# Reading mutations in a minibinder against an HPt domain-containing protein

The target is an HPt domain-containing protein from Desulfovibrionaceae.

Target sequence: MDQTRKARLEAGGIMVDEALERFMGNEAMLERYLQKFLSEKSYAMLRDSLASNDWEAAGRAAHTLKSICGTIGCEAMQELVILQERHIRAGEWKEAVGMMPEISNSYENICGVIRA

Starting binder sequence: SELREAVREIVEEVIEEEKLKNADEASFAFIEVGNELLENGMSKKDYRKFLKIAFEIIAEIFKERAGQ

This is the structural model for those sequences.
Amino acid sequence: MDQTRKARLEAGGIMVDEALERFMGNEAMLERYLQKFLSEKSYAMLRDSLASNDWEAAGRAAHTLKSICGTIGCEAMQELVILQERHIRAGEWKEAVGMMPEISNSYENICGVIRA
Amino acid sequence: SELREAVREIVEEVIEEEKLKNADEASFAFIEVGNELLENGMSKKDYRKFLKIAFEIIAEIFKERAGQ
């Protein structure tokens, strides 16, 4: 991972040095995980399950997405998904669905930064 | 060591139960395990030690499978 890409990821909200600690300093492994994020289905499952009122699937998708966000160090999106998961578990469906515009925007931004 | 043996058992069990096919899949799964351990109160020092050992064992297992 070159310094220009690292700076771009960080400007986009990915805490690269913190994520790299989880990967034991292995930049190639972190990069492979970032590429895996682009094909990870948890976001789409979250979106689709909320649209179809599937509480159980929404909860599972939110939990997985929260973990993935924590792994790559995108704290802003992780905090949103943490709160959304709490709403889902509390049966606060309207609040959980209402968070999707902000979560969607954060997700698309992170994907765009990883692709660049 | 006793810790390394315990971690090896966990690694082997997770690989088998989750049907993990390569070192990357196993390593990514153990990053998730480590994240949960931190959330449940494991110190950062112990977490780093756990992951280091897990990654070493994962590499050994999949190197053995590829070279044997």

However plausible they look, all structures and binding effects described here are computed, not measured.

## 1. Asp24→Lys, Phe28→Val and Asn35→Met

With Asp24→Lys, Phe28→Val and Asn35→Met in its second helix, the binder ranks far worse than its parent, the starting design. In the parent, Asp24 forms a salt bridge with target Arg32, and Asn35 hydrogen-bonds to target Thr71. Phe28 nestles among the target's Phe23, Met29, Arg32, Tyr33 and Lys36.

The mutant cannot be placed reliably on the target. Lysine may repel the arginine, valine fills less space than a ring, and methionine is a poor hydrogen-bond partner, but their effects cannot be separated here.

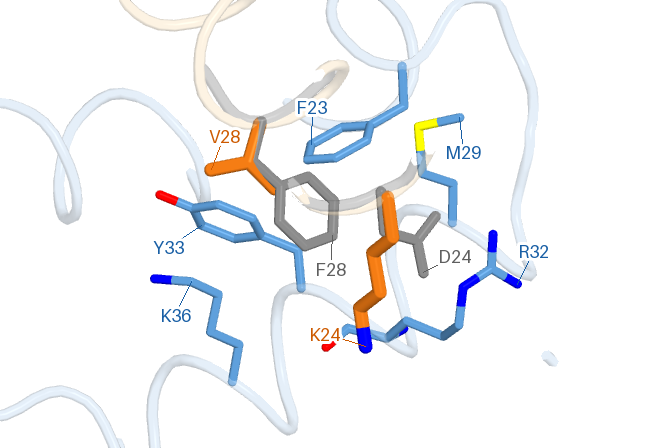
Phe28→Val and Asp24→Lys laid onto the parent's pose, with old side chains in gray, new ones in orange, and target Phe23, Met29, Arg32, Tyr33 and Lys36 in blue. Throughout, dashed lines are the polar contacts of just the one model drawn; some don't hold up in repeat predictions, and the text doesn't count them.

## 2. Asp24→Tyr

Asp24→Tyr is predicted to weaken binding greatly, so the starting design remains the parent. Tyrosine is bulky and neutral and cannot reproduce aspartate's salt bridge to target Arg32. No dependable complex emerges, which leaves the lost charge pair as a plausible but unconfirmed cause.

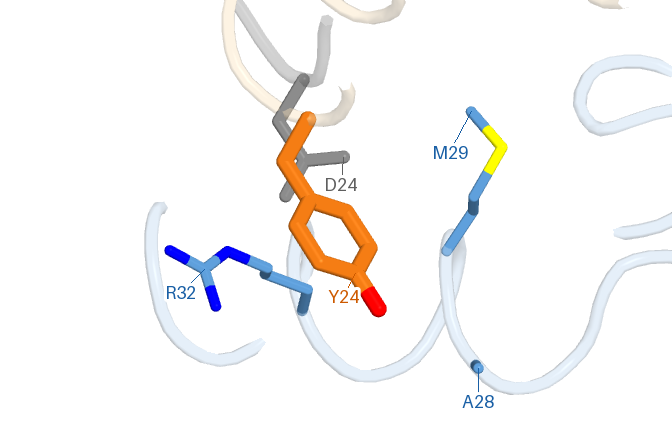
Binder Asp24→Tyr beside target Ala28, Met29 and Arg32.

## 3. Glu32→Val

The calculation strongly disfavors Glu32→Val, in the binder's second helix. Glu32 only grazes target Ser67 in the parent, and the mutant's placement is uncertain, so contacts do not explain a loss this large. Valine removes a charged group and suits a helix less well than glutamate, and either could matter.

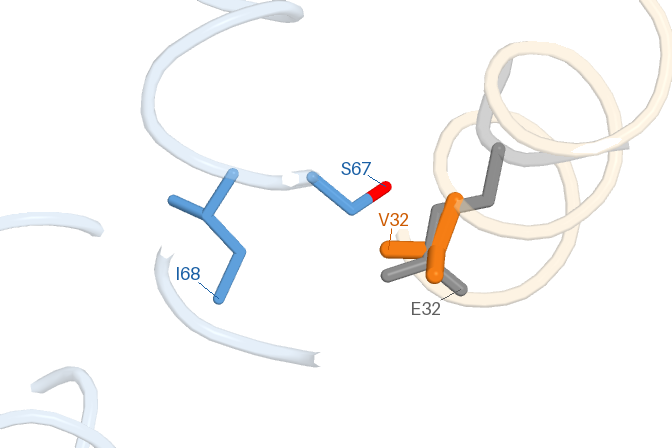
Binder Glu32→Val with target Ser67 and Ile68.

## 4. Phe28→Leu

The Phe28→Leu mutant comes out far behind in the prediction. The parent's ring lies in a target patch made of aromatic Phe23 and Tyr33, Met29, and the long side chains of Arg32 and Lys36. Leucine is hydrophobic too, but yields no convincing bound structure. Being smaller and not flat, it probably cannot cover the same surface.

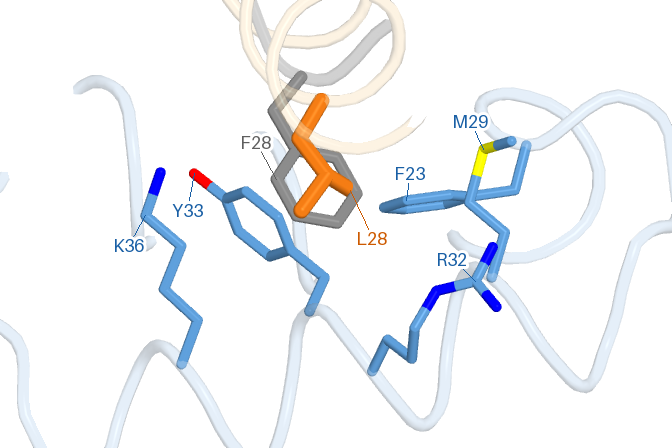
Binder Phe28→Leu amid target Phe23, Met29, Arg32, Tyr33 and Lys36.

## 5. Phe28→Trp

Phe28→Trp ranks far worse than the parent. Tryptophan offers an aromatic face to target Phe23 and Tyr33, as phenylalanine does, yet the binder finds no well-defined position. The double ring may be too large for the space, suggesting that shape matters as well as aromatic character.

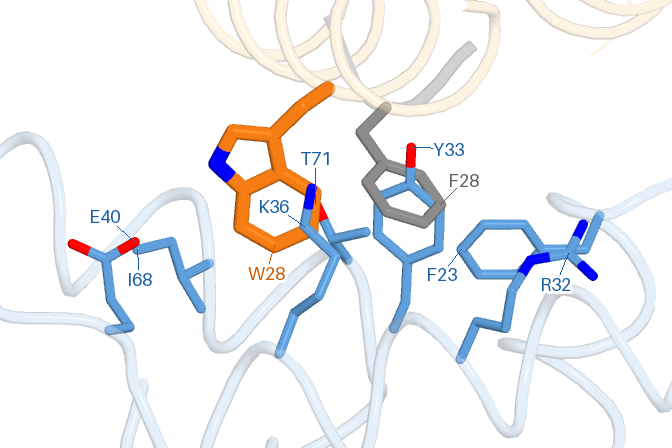
Binder Phe28→Trp with target residues including Phe23, Tyr33, Lys36, Glu40 and Ile68.

## 6. Leu51→Ile

Leu51→Ile, in the binder's third helix, is predicted to strengthen binding greatly, and this mutant becomes the parent. Leucine rests against target Arg22 and Met24, whereas isoleucine keeps only Met24.

The gains appear elsewhere. Binder Glu32 now lies against target Tyr33 and Thr71, and binder Asn35 hydrogen-bonds to target Arg22, although binder Phe55 loses touch with target Phe23. Isoleucine is the same size as leucine but branches closer to the backbone, which may let the second helix settle more snugly on the target. A mutation's own contacts can tell only part of the story.

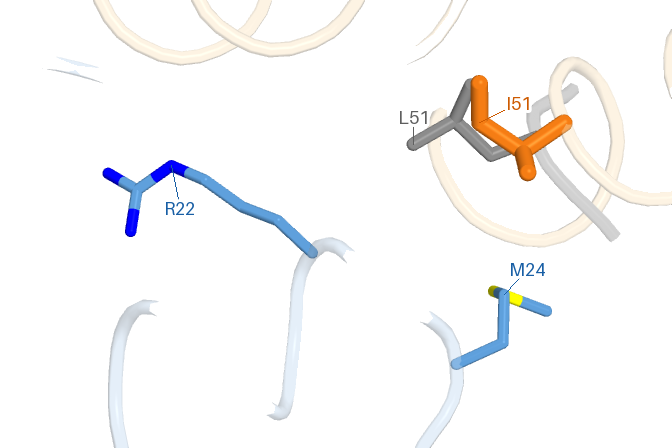
Binder Leu51→Ile beside target Arg22 and Met24.

## 7. Phe28→Val

Made in the Ile51 parent, Phe28→Val is heavily disfavored by the calculation. The parent's phenylalanine still occupies the patch around target Phe23 and Tyr33, while the mutant has no trustworthy pose. Valine is probably too short to span that patch. Previously seen only in combination, it is enough here to cause a large loss alone.

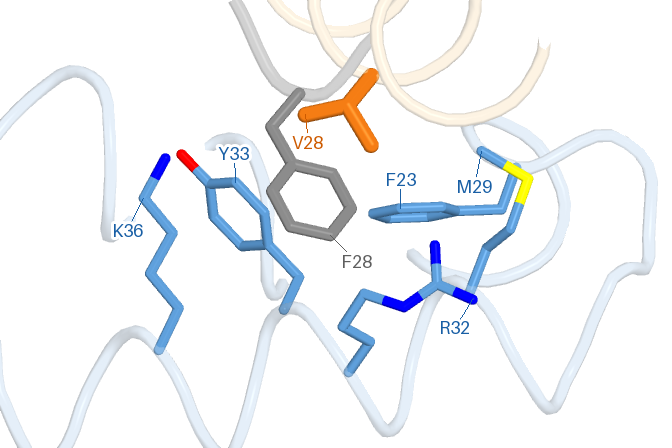
Binder Phe28→Val amid target Phe23, Met29, Arg32, Tyr33 and Lys36.

## 8. Phe28→Tyr, Glu39→Ser and Phe55→Leu

Together, Phe28→Tyr, Glu39→Ser and Phe55→Leu leave the binder far behind in the prediction. In the parent, Phe28 fills its usual patch, Glu39 hydrogen-bonds to target Gln78, and Phe55 leans on target Met24 and Met29.

Without a reliable structure for the mutant, several explanations remain open. Tyrosine's hydroxyl may be hard to bury, serine may not reach the glutamine, and leucine may cover the methionines less well. No single mutation can take the blame.

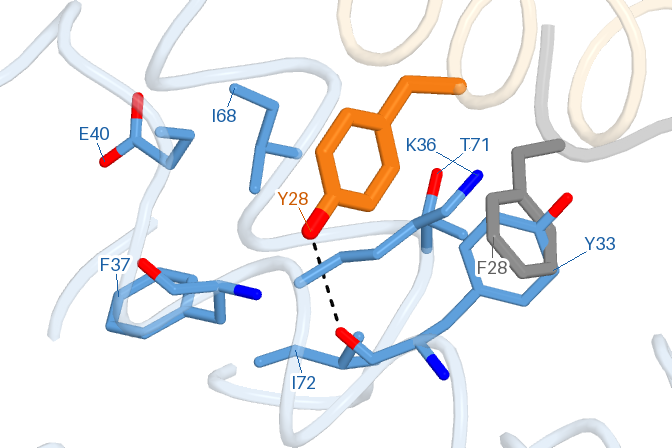
Binder Phe28→Tyr with target residues including Tyr33, Lys36, Phe37, Glu40 and Ile68.

## 9. Asn35→Thr

Asn35→Thr ranks better and joins Ile51 in the new parent. The asparagine touches and hydrogen-bonds to target Arg22. Threonine gives up that bond but stays against the arginine, adds contact with target Gly70 and Thr71, and hydrogen-bonds to Thr71. A compact side chain bearing both a methyl and a hydroxyl seems to suit this spot, where glycine allows a close approach to the target helix.

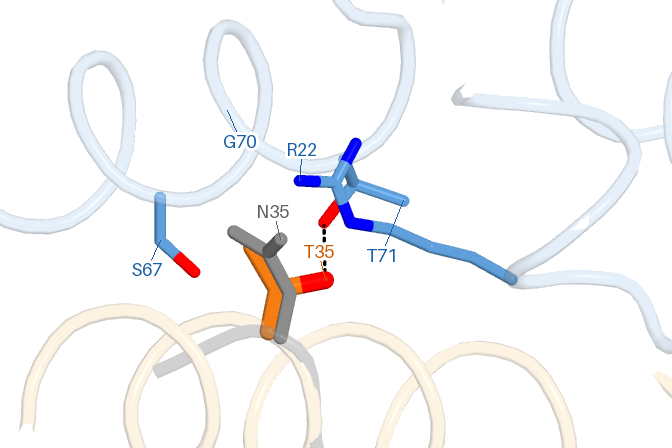
Binder Asn35→Thr with target Arg22, Ser67, Gly70 and Thr71.

## 10. Glu36→Val, Ile51→Tyr and Lys52→Val

The combination of Glu36→Val, Ile51→Tyr and Lys52→Val is predicted to weaken binding sharply. The parent's Glu36 hydrogen-bonds to target His63, while its Ile51 sits against target Met24 and its Lys52 just brushes that methionine.

How the mutant would sit is unclear. Valine cannot keep the hydrogen bond, tyrosine may crowd the methionine, and two new valines may destabilize the helices. Any of these could contribute.

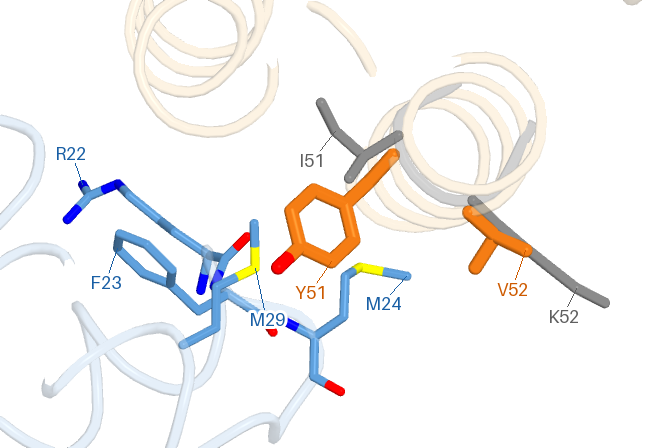
Ile51→Tyr and Lys52→Val laid onto the parent's pose, near target Arg22, Phe23, Met24 and Met29.

## 11. Asp24→Glu

Asp24→Glu ranks about level with the parent, which stays in place. Both acids form the salt bridge with target Arg32, and the longer glutamate also lies along the arginine's side chain, to no clear benefit. Set beside the tyrosine mutant, this suggests that negative charge matters more here than exact length.

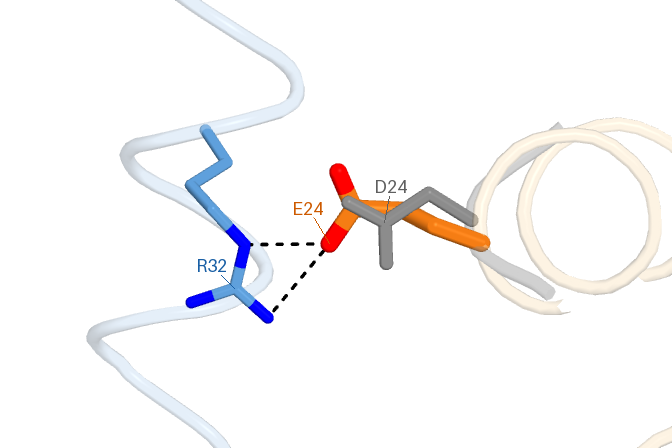
Binder Asp24→Glu beside target Arg32.

## 12. Phe28→Pro

With Phe28→Pro, the binder ranks far worse. Proline retains contact with target Met29 and Tyr33 but loses Phe23, Arg32 and Lys36, and the binder shifts on the target. Proline also lacks the backbone amide hydrogen that a helix relies on, so distortion may compound the loss of the aromatic ring.

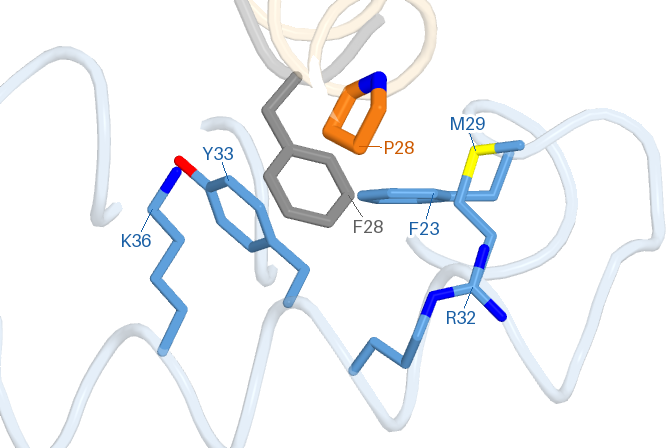
Binder Phe28→Pro amid target Phe23, Met29, Arg32, Tyr33 and Lys36.

## 13. Ser27→His, Glu36→Tyr and Lys52→Phe

The mutant carrying Ser27→His, Glu36→Tyr and Lys52→Phe comes out behind in the prediction. Histidine presses against target Met29, which serine hardly reaches. However, binder Glu36's hydrogen bond to target His63 disappears, as does binder Lys52's faint contact with target Met24, and neither replacement engages the target consistently. The lost hydrogen bond may outweigh the added packing, though the mutations are not tested separately.

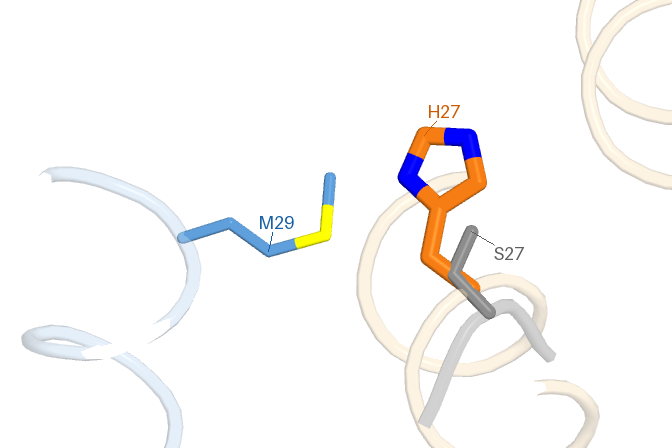
Binder Ser27→His beside target Met29.

## 14. Glu64→Lys

Glu64→Lys leaves predicted binding essentially unchanged, and the parent is retained. This position in the binder's third helix makes no lasting contact with the target in either form, which probably explains why even a charge reversal is tolerated.

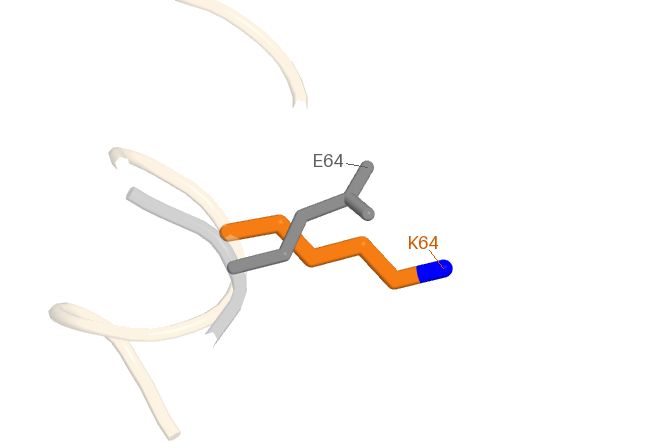
Binder Glu64→Lys, with no target residue near enough to be drawn.

## 15. Asp24→Glu, Phe30→Met and Glu64→Lys

The calculation favors Asp24→Glu, Phe30→Met and Glu64→Lys together, and all three pass into the new parent. Binder Glu24 again keeps the salt bridge to target Arg32 and adds packing against it. Binder positions 30 and 64 have no consistent target partner before or after.

Since Asp24→Glu and Glu64→Lys each make little difference alone, the gain may come from Phe30→Met, perhaps through the binder's own packing, or from the combination. The interface contacts do not settle the question.

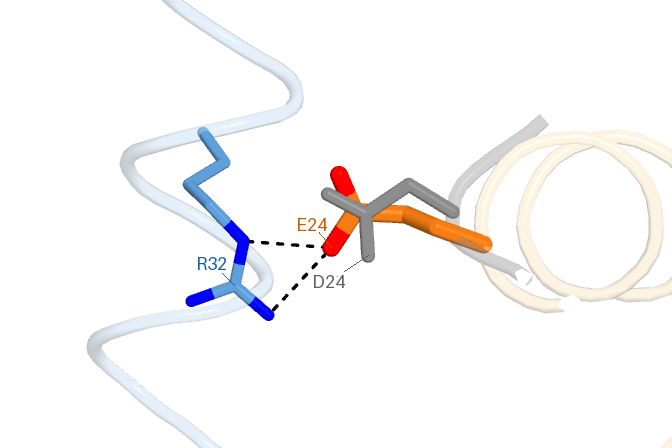
Binder Asp24→Glu with target Arg32.

## 16. Glu39→Gln

Glu39→Gln ranks about the same as the parent and is not carried forward. Glutamine preserves the hydrogen bond from the binder's second helix to target Gln78. That partner is neutral, so an amide apparently serves as well as an acid.

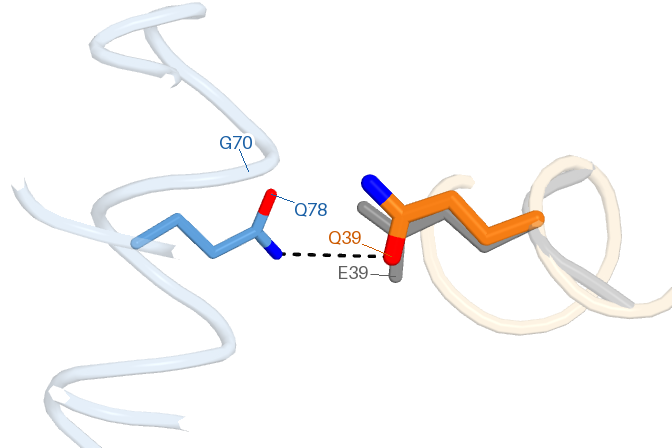
Binder Glu39→Gln with target Gly70 and Gln78.

## The best design and what the target asks of a binder

Mutant 15 is the best overall and ranks far better than the start, with a confidently predicted interface. It carries Asp24→Glu, Phe30→Met, Asn35→Thr, Leu51→Ile and Glu64→Lys.

Final binder sequence: SELREAVREIVEEVIEEEKLKNAEEASFAMIEVGTELLENGMSKKDYRKFIKIAFEIIAEIFKKRAGQ

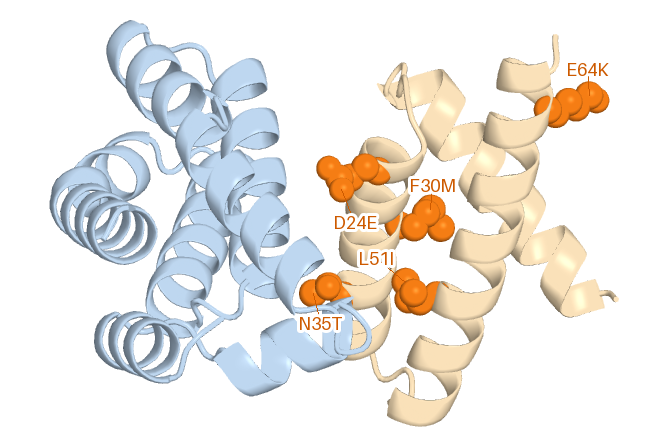
The final complex, with the target in pale blue, the binder in pale orange and side chains that differ from the start as orange spheres.

Along the binder's second helix, the predictions favor phenylalanine at 28, set against target Phe23, Met29, Arg32, Tyr33 and Lys36, with binder Ile31 extending the hydrophobic contact. They favor an acid at 24 for target Arg32, glutamate at 32, which in the final model hydrogen-bonds to target Tyr33, and compact, polar threonine at 35 for target Gly70 and Thr71. At 39, either glutamate or glutamine can partner target Gln78.

On the third helix, they favor isoleucine over leucine at 51, against target Met24. The final model also pairs binder Lys44 with target Glu21 in a salt bridge, and sets binder Tyr47, Arg48 and Phe55 against target Arg22, Met24 and Met29, respectively, although none of these is tested alone.

The predictions disfavor smaller side chains or a larger ring at 28, tyrosine in place of the acid at 24, and valine at 32. Both mutants that replace binder Glu36 also fall behind, but they carry other mutations, so the case for keeping it is less certain.